# Reshaping an antibody against a PIN domain, swap by swap

The surface this antibody covers is a patchwork of helices and loops, where arginines and lysines lie beside a tryptophan, a phenylalanine and some small polar side chains. It belongs to a PIN domain-containing protein from Actinomycetota. Every structure and binding effect described here is computed, not measured.

The target sequence: MRVMIDTNVLLSSIIFRSSSTVSVIRASTQGPHELLLSTFVIEEARAVVARKWPKRREALEQYLLQLSFETIVTPLTPEPDLFDIRDPNDYPVLYSAIIGAADVFVTGDKDFVDVDVETPTIMTPSEFERFFSH

The antibody's starting variable domains: VH: QVQLVQSGAELKKPGSSVKVSCKASGYTFTDSFMNWVKQAPGQGLEWIGRIDPLNGETHYNQDFKDKATLTVDKSTNTAYMELSSLRSEDTAVYYCARQYDMALQDWGQGTLVTVSS VL: DIQMTQSPSTLSASVGDRVTITCKASENIFDDLSWYQQKPGKAPKLLIYGADDLETGVPSRFSGSGSGTDFTLTISSLQPDDFATYYCGQDSMYGSTFGQGTKVEVK

Modelled complex:
């Protein structure tokens, strides 16, 4: 499976070492699965860490260097009719998941409850861990 | 150089509410979480919650989620905590504390809230 | 929620003594532990962050150690200014908790 994650899943794993998000990343980087990261998520993670957790900047970069993933370039001008979403700030990541042909998008964000897309399957870190992590 | 200046002491009756302010200076207000901490007389520190001033996102201690409401005013660099339905056990000193990285680095002077009939 | 348990609750000591305070977390918190000092009528003051890093301006007689679940604050030679209550605290993405405190008082 091709698995995309949002910024909070990435940061929760790297900085706070949450068990559910660590499990998502571990499972997604082992065959037959593949982790996808959008350029939007990578840049957002850098910006948030520089602002909120500045002492963790080097840790983020070292983690990204060691992490096995495919990069999906987030378009500057996403197609606005691809799906409806309550929070436009979440649009670039879901759009990246669609154009990157992700099978699963892992997020804890409830804004995706109103999104009607067949693929990817949207789930929380806990749901992903329950179904796919072993 | 970071300063957190809290509003003055409050004397309240049971059932009323109180809003404590915390005015921040010496750093970029939206870069750091603002935390609130309770200390009842003779007791230890109890975390109430935190707010991200950038977007208003909050996290609460489960024991305080129906008691405390955290807000910010970015135009005045001020954080607020409102306590509702006051009871005698709400009598305490309340601190605001700025988070830097993984620690509560800077603390306000505290605000005594006294609840008595 | 993560529980933080300090020991002892009260410690009697003399100037010049080595003082050791322990803090135990209910689950692995790695090195995400801070130590705070509080004197009567004053706000807490950060002493140590990241389990063992001294905050700017904190005297070098203070040191922290530990990782995972077991942490220690040490004062190598107690000074008169060090009689206070000490708290450990952990901070996570979703919240913070404190130990119950250790009062260091004059023997």

Numbering runs sequentially along each chain, without a standard antibody scheme. Each mutant is made from, and compared with, the best version so far, called the working design.

## Heavy-chain D101Y

Heavy-chain D101, in CDR-H3, rests against target W53 and K55, hydrogen-bonds to the K55 backbone and forms a salt bridge with R56. With tyrosine here, the prediction is a worse binder.

The mutant has no reliable modelled position on the target. Losing a negative charge beside basic residues is a plausible cause. The starting antibody remains the working design.

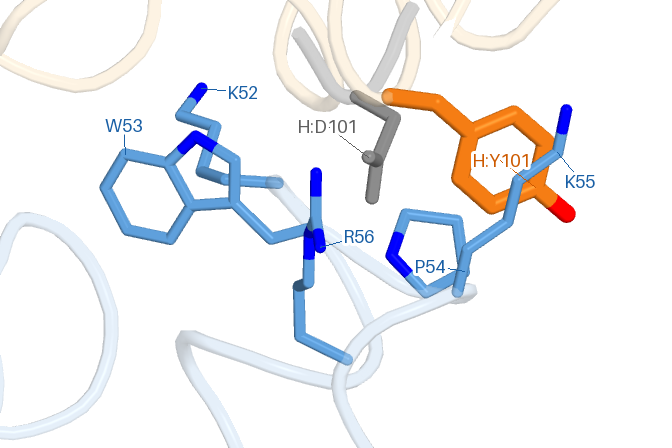
Heavy-chain D101Y laid onto the earlier pose beside target K52 to R56, with the old side chain gray, the new one orange and target residues blue. These views use one predicted model apiece and draw its polar contacts as dashes; the text goes by what most predictions agree on, which may be fewer bonds.

## Light-chain D91E

Light-chain D91, in CDR-L3, has no consistent contact with the target. In this binder, swapping it for glutamate boosts predicted binding.

The longer side chain keeps the charge and just grazes target F16, which hardly explains the gain. The swap is carried forward.

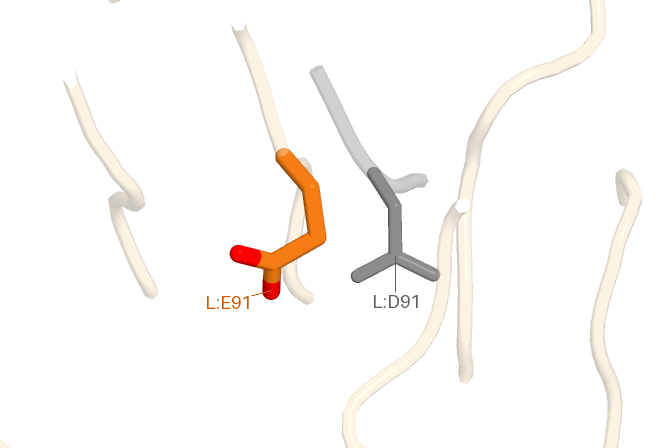
Light-chain D91E, with no target residue near enough to draw.

## Light-chain F30H

Light-chain F30, in CDR-L1, lies against target R17. After a swap to histidine, computed binding improves.

Histidine still leans on the arginine, and neighbouring light-chain D31 gains a salt bridge to it. A smaller, more polar ring may make that pairing easier. This swap joins light-chain D91E in the working design.

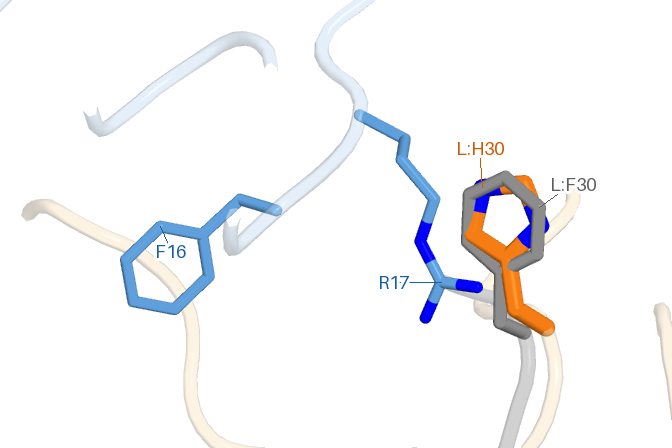
Light-chain F30H beside target F16 and R17.

## Light-chain M93T

Light-chain M93, in CDR-L3, nestles against target N8, S12 and F16. The predicted outcome of putting threonine here is a large loss of binding.

No dependable model of the complex emerges. Short, branched threonine probably cannot span the surface that flexible methionine covers, so methionine stays.

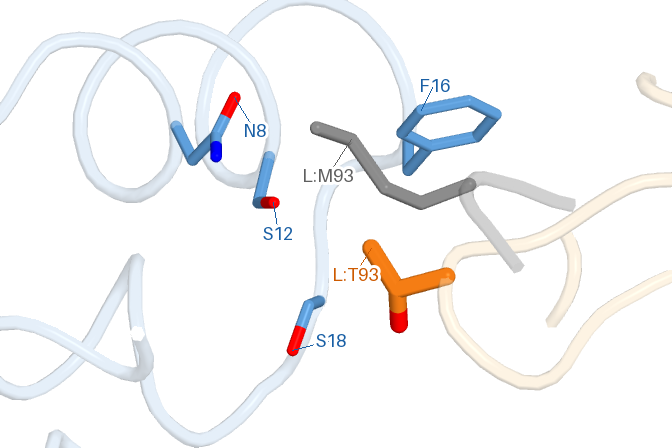
Light-chain M93T with target N8, S12, F16 and S18.

## Heavy-chain D52A

Heavy-chain D52, in CDR-H2, sits against target K52 and forms a salt bridge with it. Changing it to alanine greatly loosens the modelled grip.

Where this mutant would sit is uncertain. Alanine offers the lysine no countercharge, which likely accounts for the loss, and the swap is dropped.

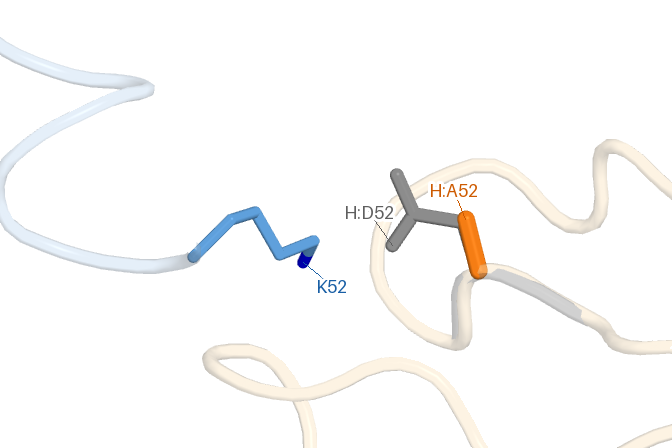
Heavy-chain D52A laid onto the earlier pose beside target K52.

## Light-chain D32G

Light-chain D32, in CDR-L1, makes salt bridges with target R17 and R56. Replacing it with glycine is predicted to be roughly neutral.

Glycine makes no lasting contact, but light-chain D31 switches its salt bridge from target R17 to R56. Light-chain M93 also takes over from heavy-chain M102 against target W53. These rearrangements may compensate for the missing acid. With no clear gain, the working design keeps its aspartate.

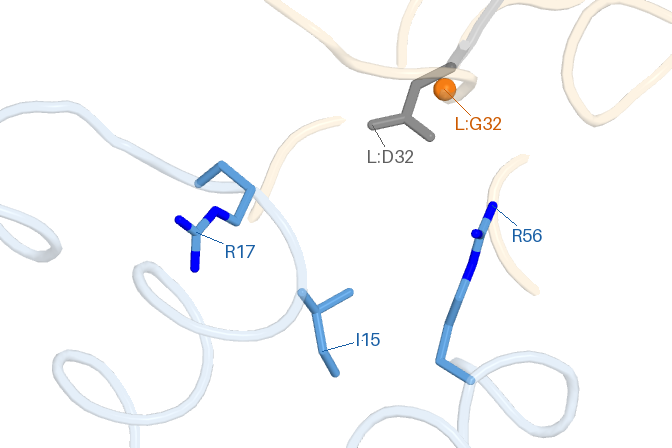
Light-chain D32G with target I15, R17 and R56.

## Heavy-chain D101N

In the working design, heavy-chain D101 retains its original contacts and also hydrogen-bonds through its backbone to target K52 and W53. Asparagine here sharply reduces predicted binding.

The mutant cannot be placed with confidence. Asparagine is nearly the same shape as aspartate but uncharged, suggesting that charge matters here. The swap is discarded.

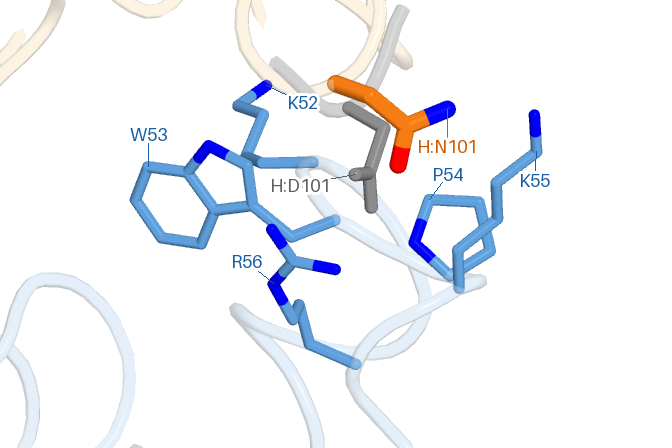
Heavy-chain D101N beside target K52 to R56.

## Light-chain S92L

Light-chain S92, in CDR-L3, only brushes target F16. Once it becomes leucine, computed binding deteriorates.

Leucine also merely skims that ring, and light-chain D31 loses its salt bridge to target R17. The extra bulk may disturb nearby loops while burying little new surface. Serine is retained.

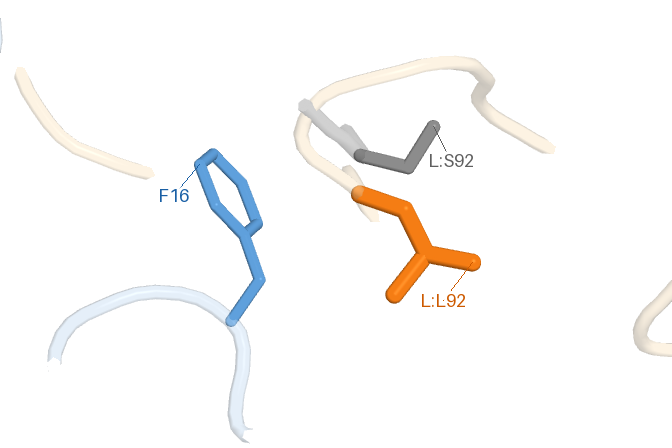
Light-chain S92L near target F16.

## Heavy-chain D101P

Heavy-chain D101 uses both backbone and side chain to engage the target stretch from K52 to R56. The expected result of a proline swap is a severe loss of binding.

No convincing bound arrangement appears. Besides removing the charge, proline restricts the backbone and lacks its amide hydrogen, either of which could add to the damage. The working design is unchanged.

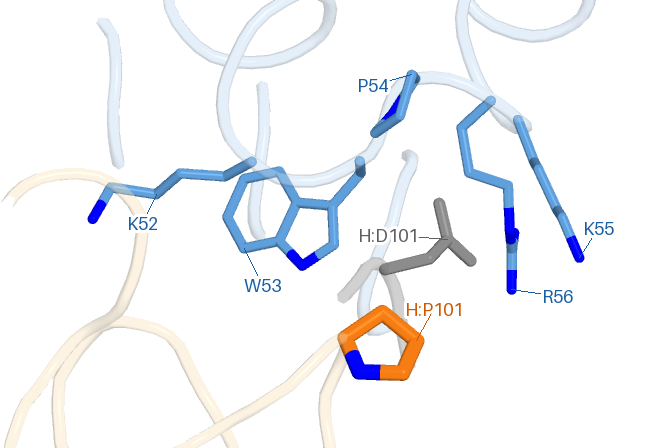
Heavy-chain D101P with target K52 to R56.

## Heavy-chain L54P

Heavy-chain L54, in CDR-H2, presses against target R51. Altering it to proline loosens the predicted hold on the target.

Proline makes only glancing contact with target R51 and K52. It probably lacks the reach to cover the arginine's long side chain, and the swap is set aside.

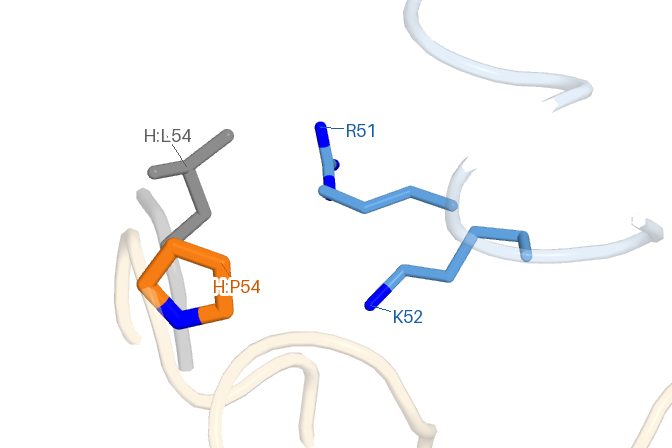
Heavy-chain L54P beside target R51 and K52.

## Heavy-chain D31E

Heavy-chain D31, in CDR-H1, rests on target R51 and hydrogen-bonds through its backbone to target K52. Lengthening it to glutamate gives what is expected to be a weaker binder.

The backbone bond survives, but the packing against target R51 goes. Heavy-chain D52 gains a salt bridge to that arginine and heavy-chain M102 meets target R56, while light-chain D31 loses its bridge to target R17. This mixed exchange offers no clear explanation. Aspartate stays.

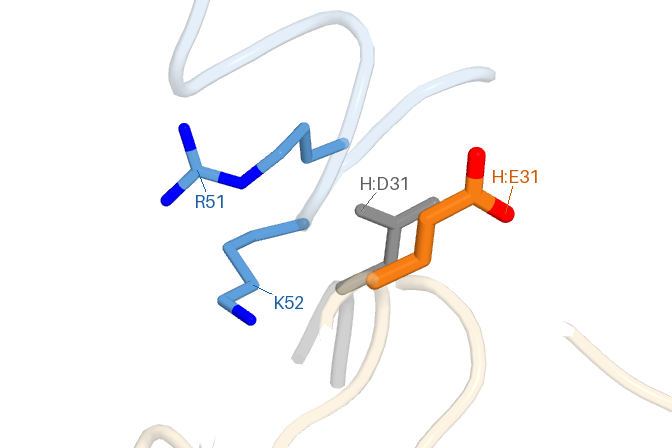
Heavy-chain D31E near target R51 and K52.

## Heavy-chain D101M

Heavy-chain D101 combines packing against target W53 and K55 with a charge pair to target R56. In this antibody, methionine at that position cuts modelled binding steeply.

The bound geometry is again unresolved. Hydrophobic bulk apparently cannot replace the negative charge, which tyrosine, asparagine and proline also lack. The swap is not kept.

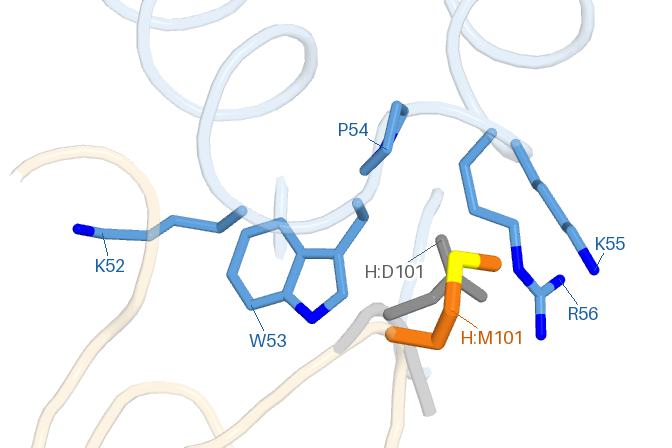
Heavy-chain D101M alongside target K52 to R56.

## Heavy-chain Q99S

Heavy-chain Q99, in CDR-H3, makes faint contact with target W53. After it is shortened to serine, predicted binding declines.

Serine has no stable target contact. Heavy-chain D101 also loses its hydrogen bond to the target K55 backbone, and heavy-chain M102 comes away from target W53. Glutamine may help shape the loop for these neighbours, and it remains in place.

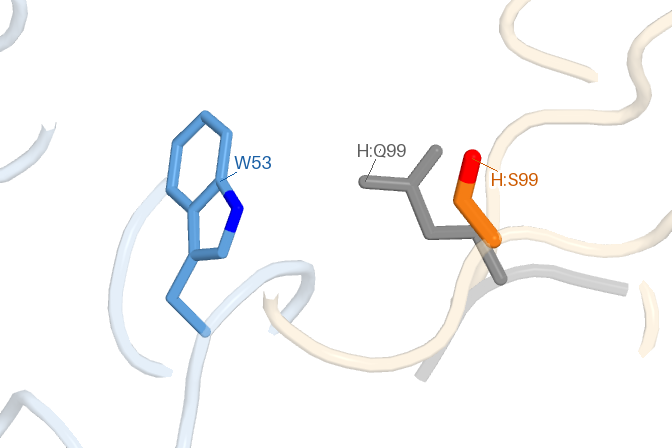
Heavy-chain Q99S near target W53.

## Heavy-chain D52H

Heavy-chain D52 still lies against target K52, pairing with its charge. The computed outcome of a histidine swap is a major loss of binding.

The mutant yields no trustworthy placement. Histidine and alanine differ greatly in size and polarity, so their shared lack of negative charge is the simplest inference. The working design keeps the acid.

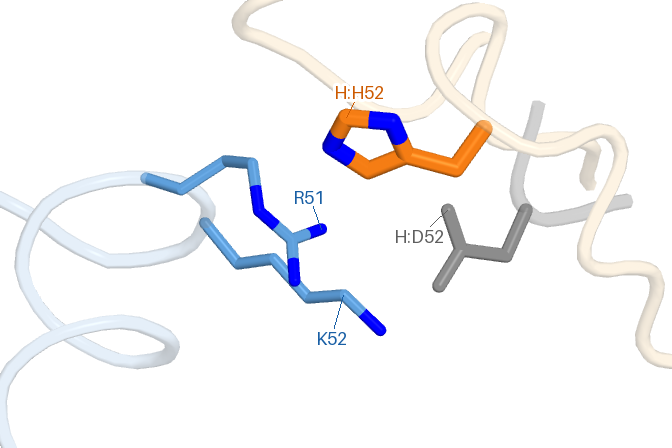
Heavy-chain D52H with target R51 and K52.

## Heavy-chain L54Y

Heavy-chain L54, which leans on target R51, is changed to tyrosine. The antibody's predicted grip tightens.

Tyrosine keeps that contact, and its broad ring may suit arginine's flat charged group better than leucine does. Elsewhere, hydrogen bonds form between heavy-chain E57 and target N8, and between light-chain E27 and target S19, while heavy-chain M102 settles against target R56.

In exchange, heavy-chain Y100 leaves target P54, and heavy-chain D101 loses its hydrogen bonds to the backbone of target K52 and K55. The gain may therefore reflect a wider shift in fit. This mutant becomes the working design.

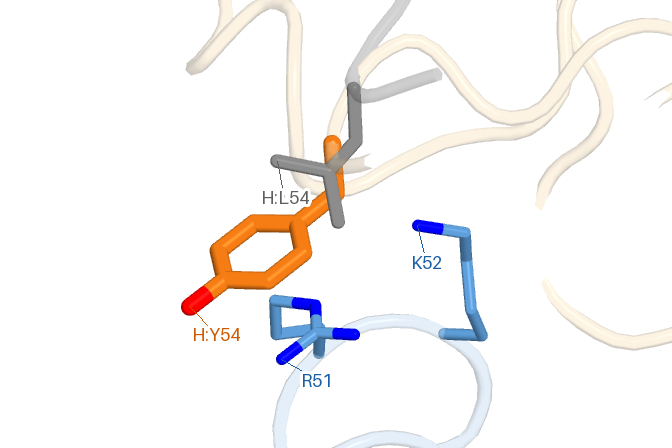
Heavy-chain L54Y beside target R51 and K52.

## Heavy-chain E57R

Heavy-chain E57, in CDR-H2, now hydrogen-bonds to target N8. Arginine in its place is predicted to make a poorer binder.

The arginine finds no steady partner, and light-chain E27 loses its bond to target S19, although heavy-chain Y100 returns to target P54. The lost hydrogen bonds and a positive charge near a basic surface could both contribute. Glutamate is kept.

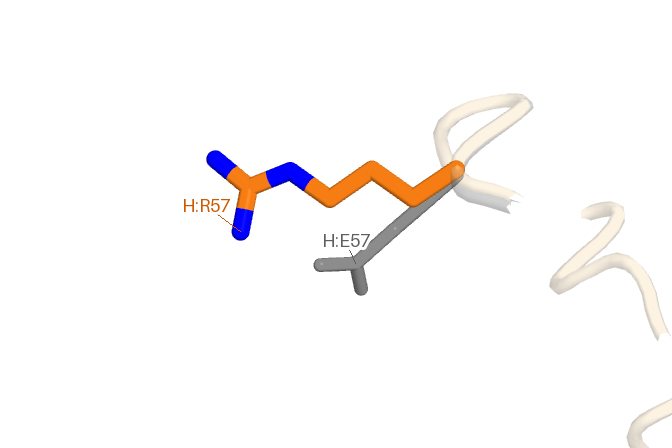
Heavy-chain E57R with the old binder laid onto the new pose and no target residue near enough to draw.

## The design with light-chain D91E, light-chain F30H and heavy-chain L54Y

The best design overall carries these three swaps. It is predicted to bind far better than the starting antibody, and its interface is modelled with confidence.

Its sequence: VH: QVQLVQSGAELKKPGSSVKVSCKASGYTFTDSFMNWVKQAPGQGLEWIGRIDPYNGETHYNQDFKDKATLTVDKSTNTAYMELSSLRSEDTAVYYCARQYDMALQDWGQGTLVTVSS VL: DIQMTQSPSTLSASVGDRVTITCKASENIHDDLSWYQQKPGKAPKLLIYGADDLETGVPSRFSGSGSGTDFTLTISSLQPDDFATYYCGQESMYGSTFGQGTKVEVK

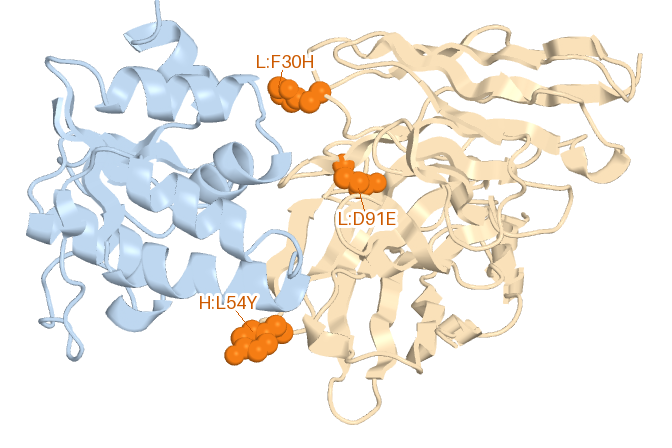
The whole final complex, with the target pale blue, the binder pale orange and side chains that differ from the start as orange spheres.

## What this target wants from a binder

The predictions favor well-placed acids facing the target's basic residues. Heavy-chain D52 pairs with target K52, and heavy-chain D101 with target K55 and R56 in the final model. Every replacement tried at either position lowers predicted binding. Light-chain D32 is more dispensable, perhaps because another acid sits next door.

They also favor side chains with enough reach to cover the surface. Methionine at light-chain 93 ends up spanning target N8, L11, S12, F16 and W53. Rings with polar groups suit the arginines, with tyrosine at heavy-chain 54 against target R51 and histidine at light-chain 30 against target R17. Glutamate at heavy-chain 57 supplies a hydrogen bond, while light-chain E91 and heavy-chain Q99 are preferred despite little direct contact.

The models argue against removing the key negative charges, reversing the charge at heavy-chain 57, shortening light-chain M93 or heavy-chain Q99, and putting proline at heavy-chain 54 or 101. Extra size is no general remedy either, since leucine at light-chain 92 and glutamate at heavy-chain 31 both weaken predicted binding.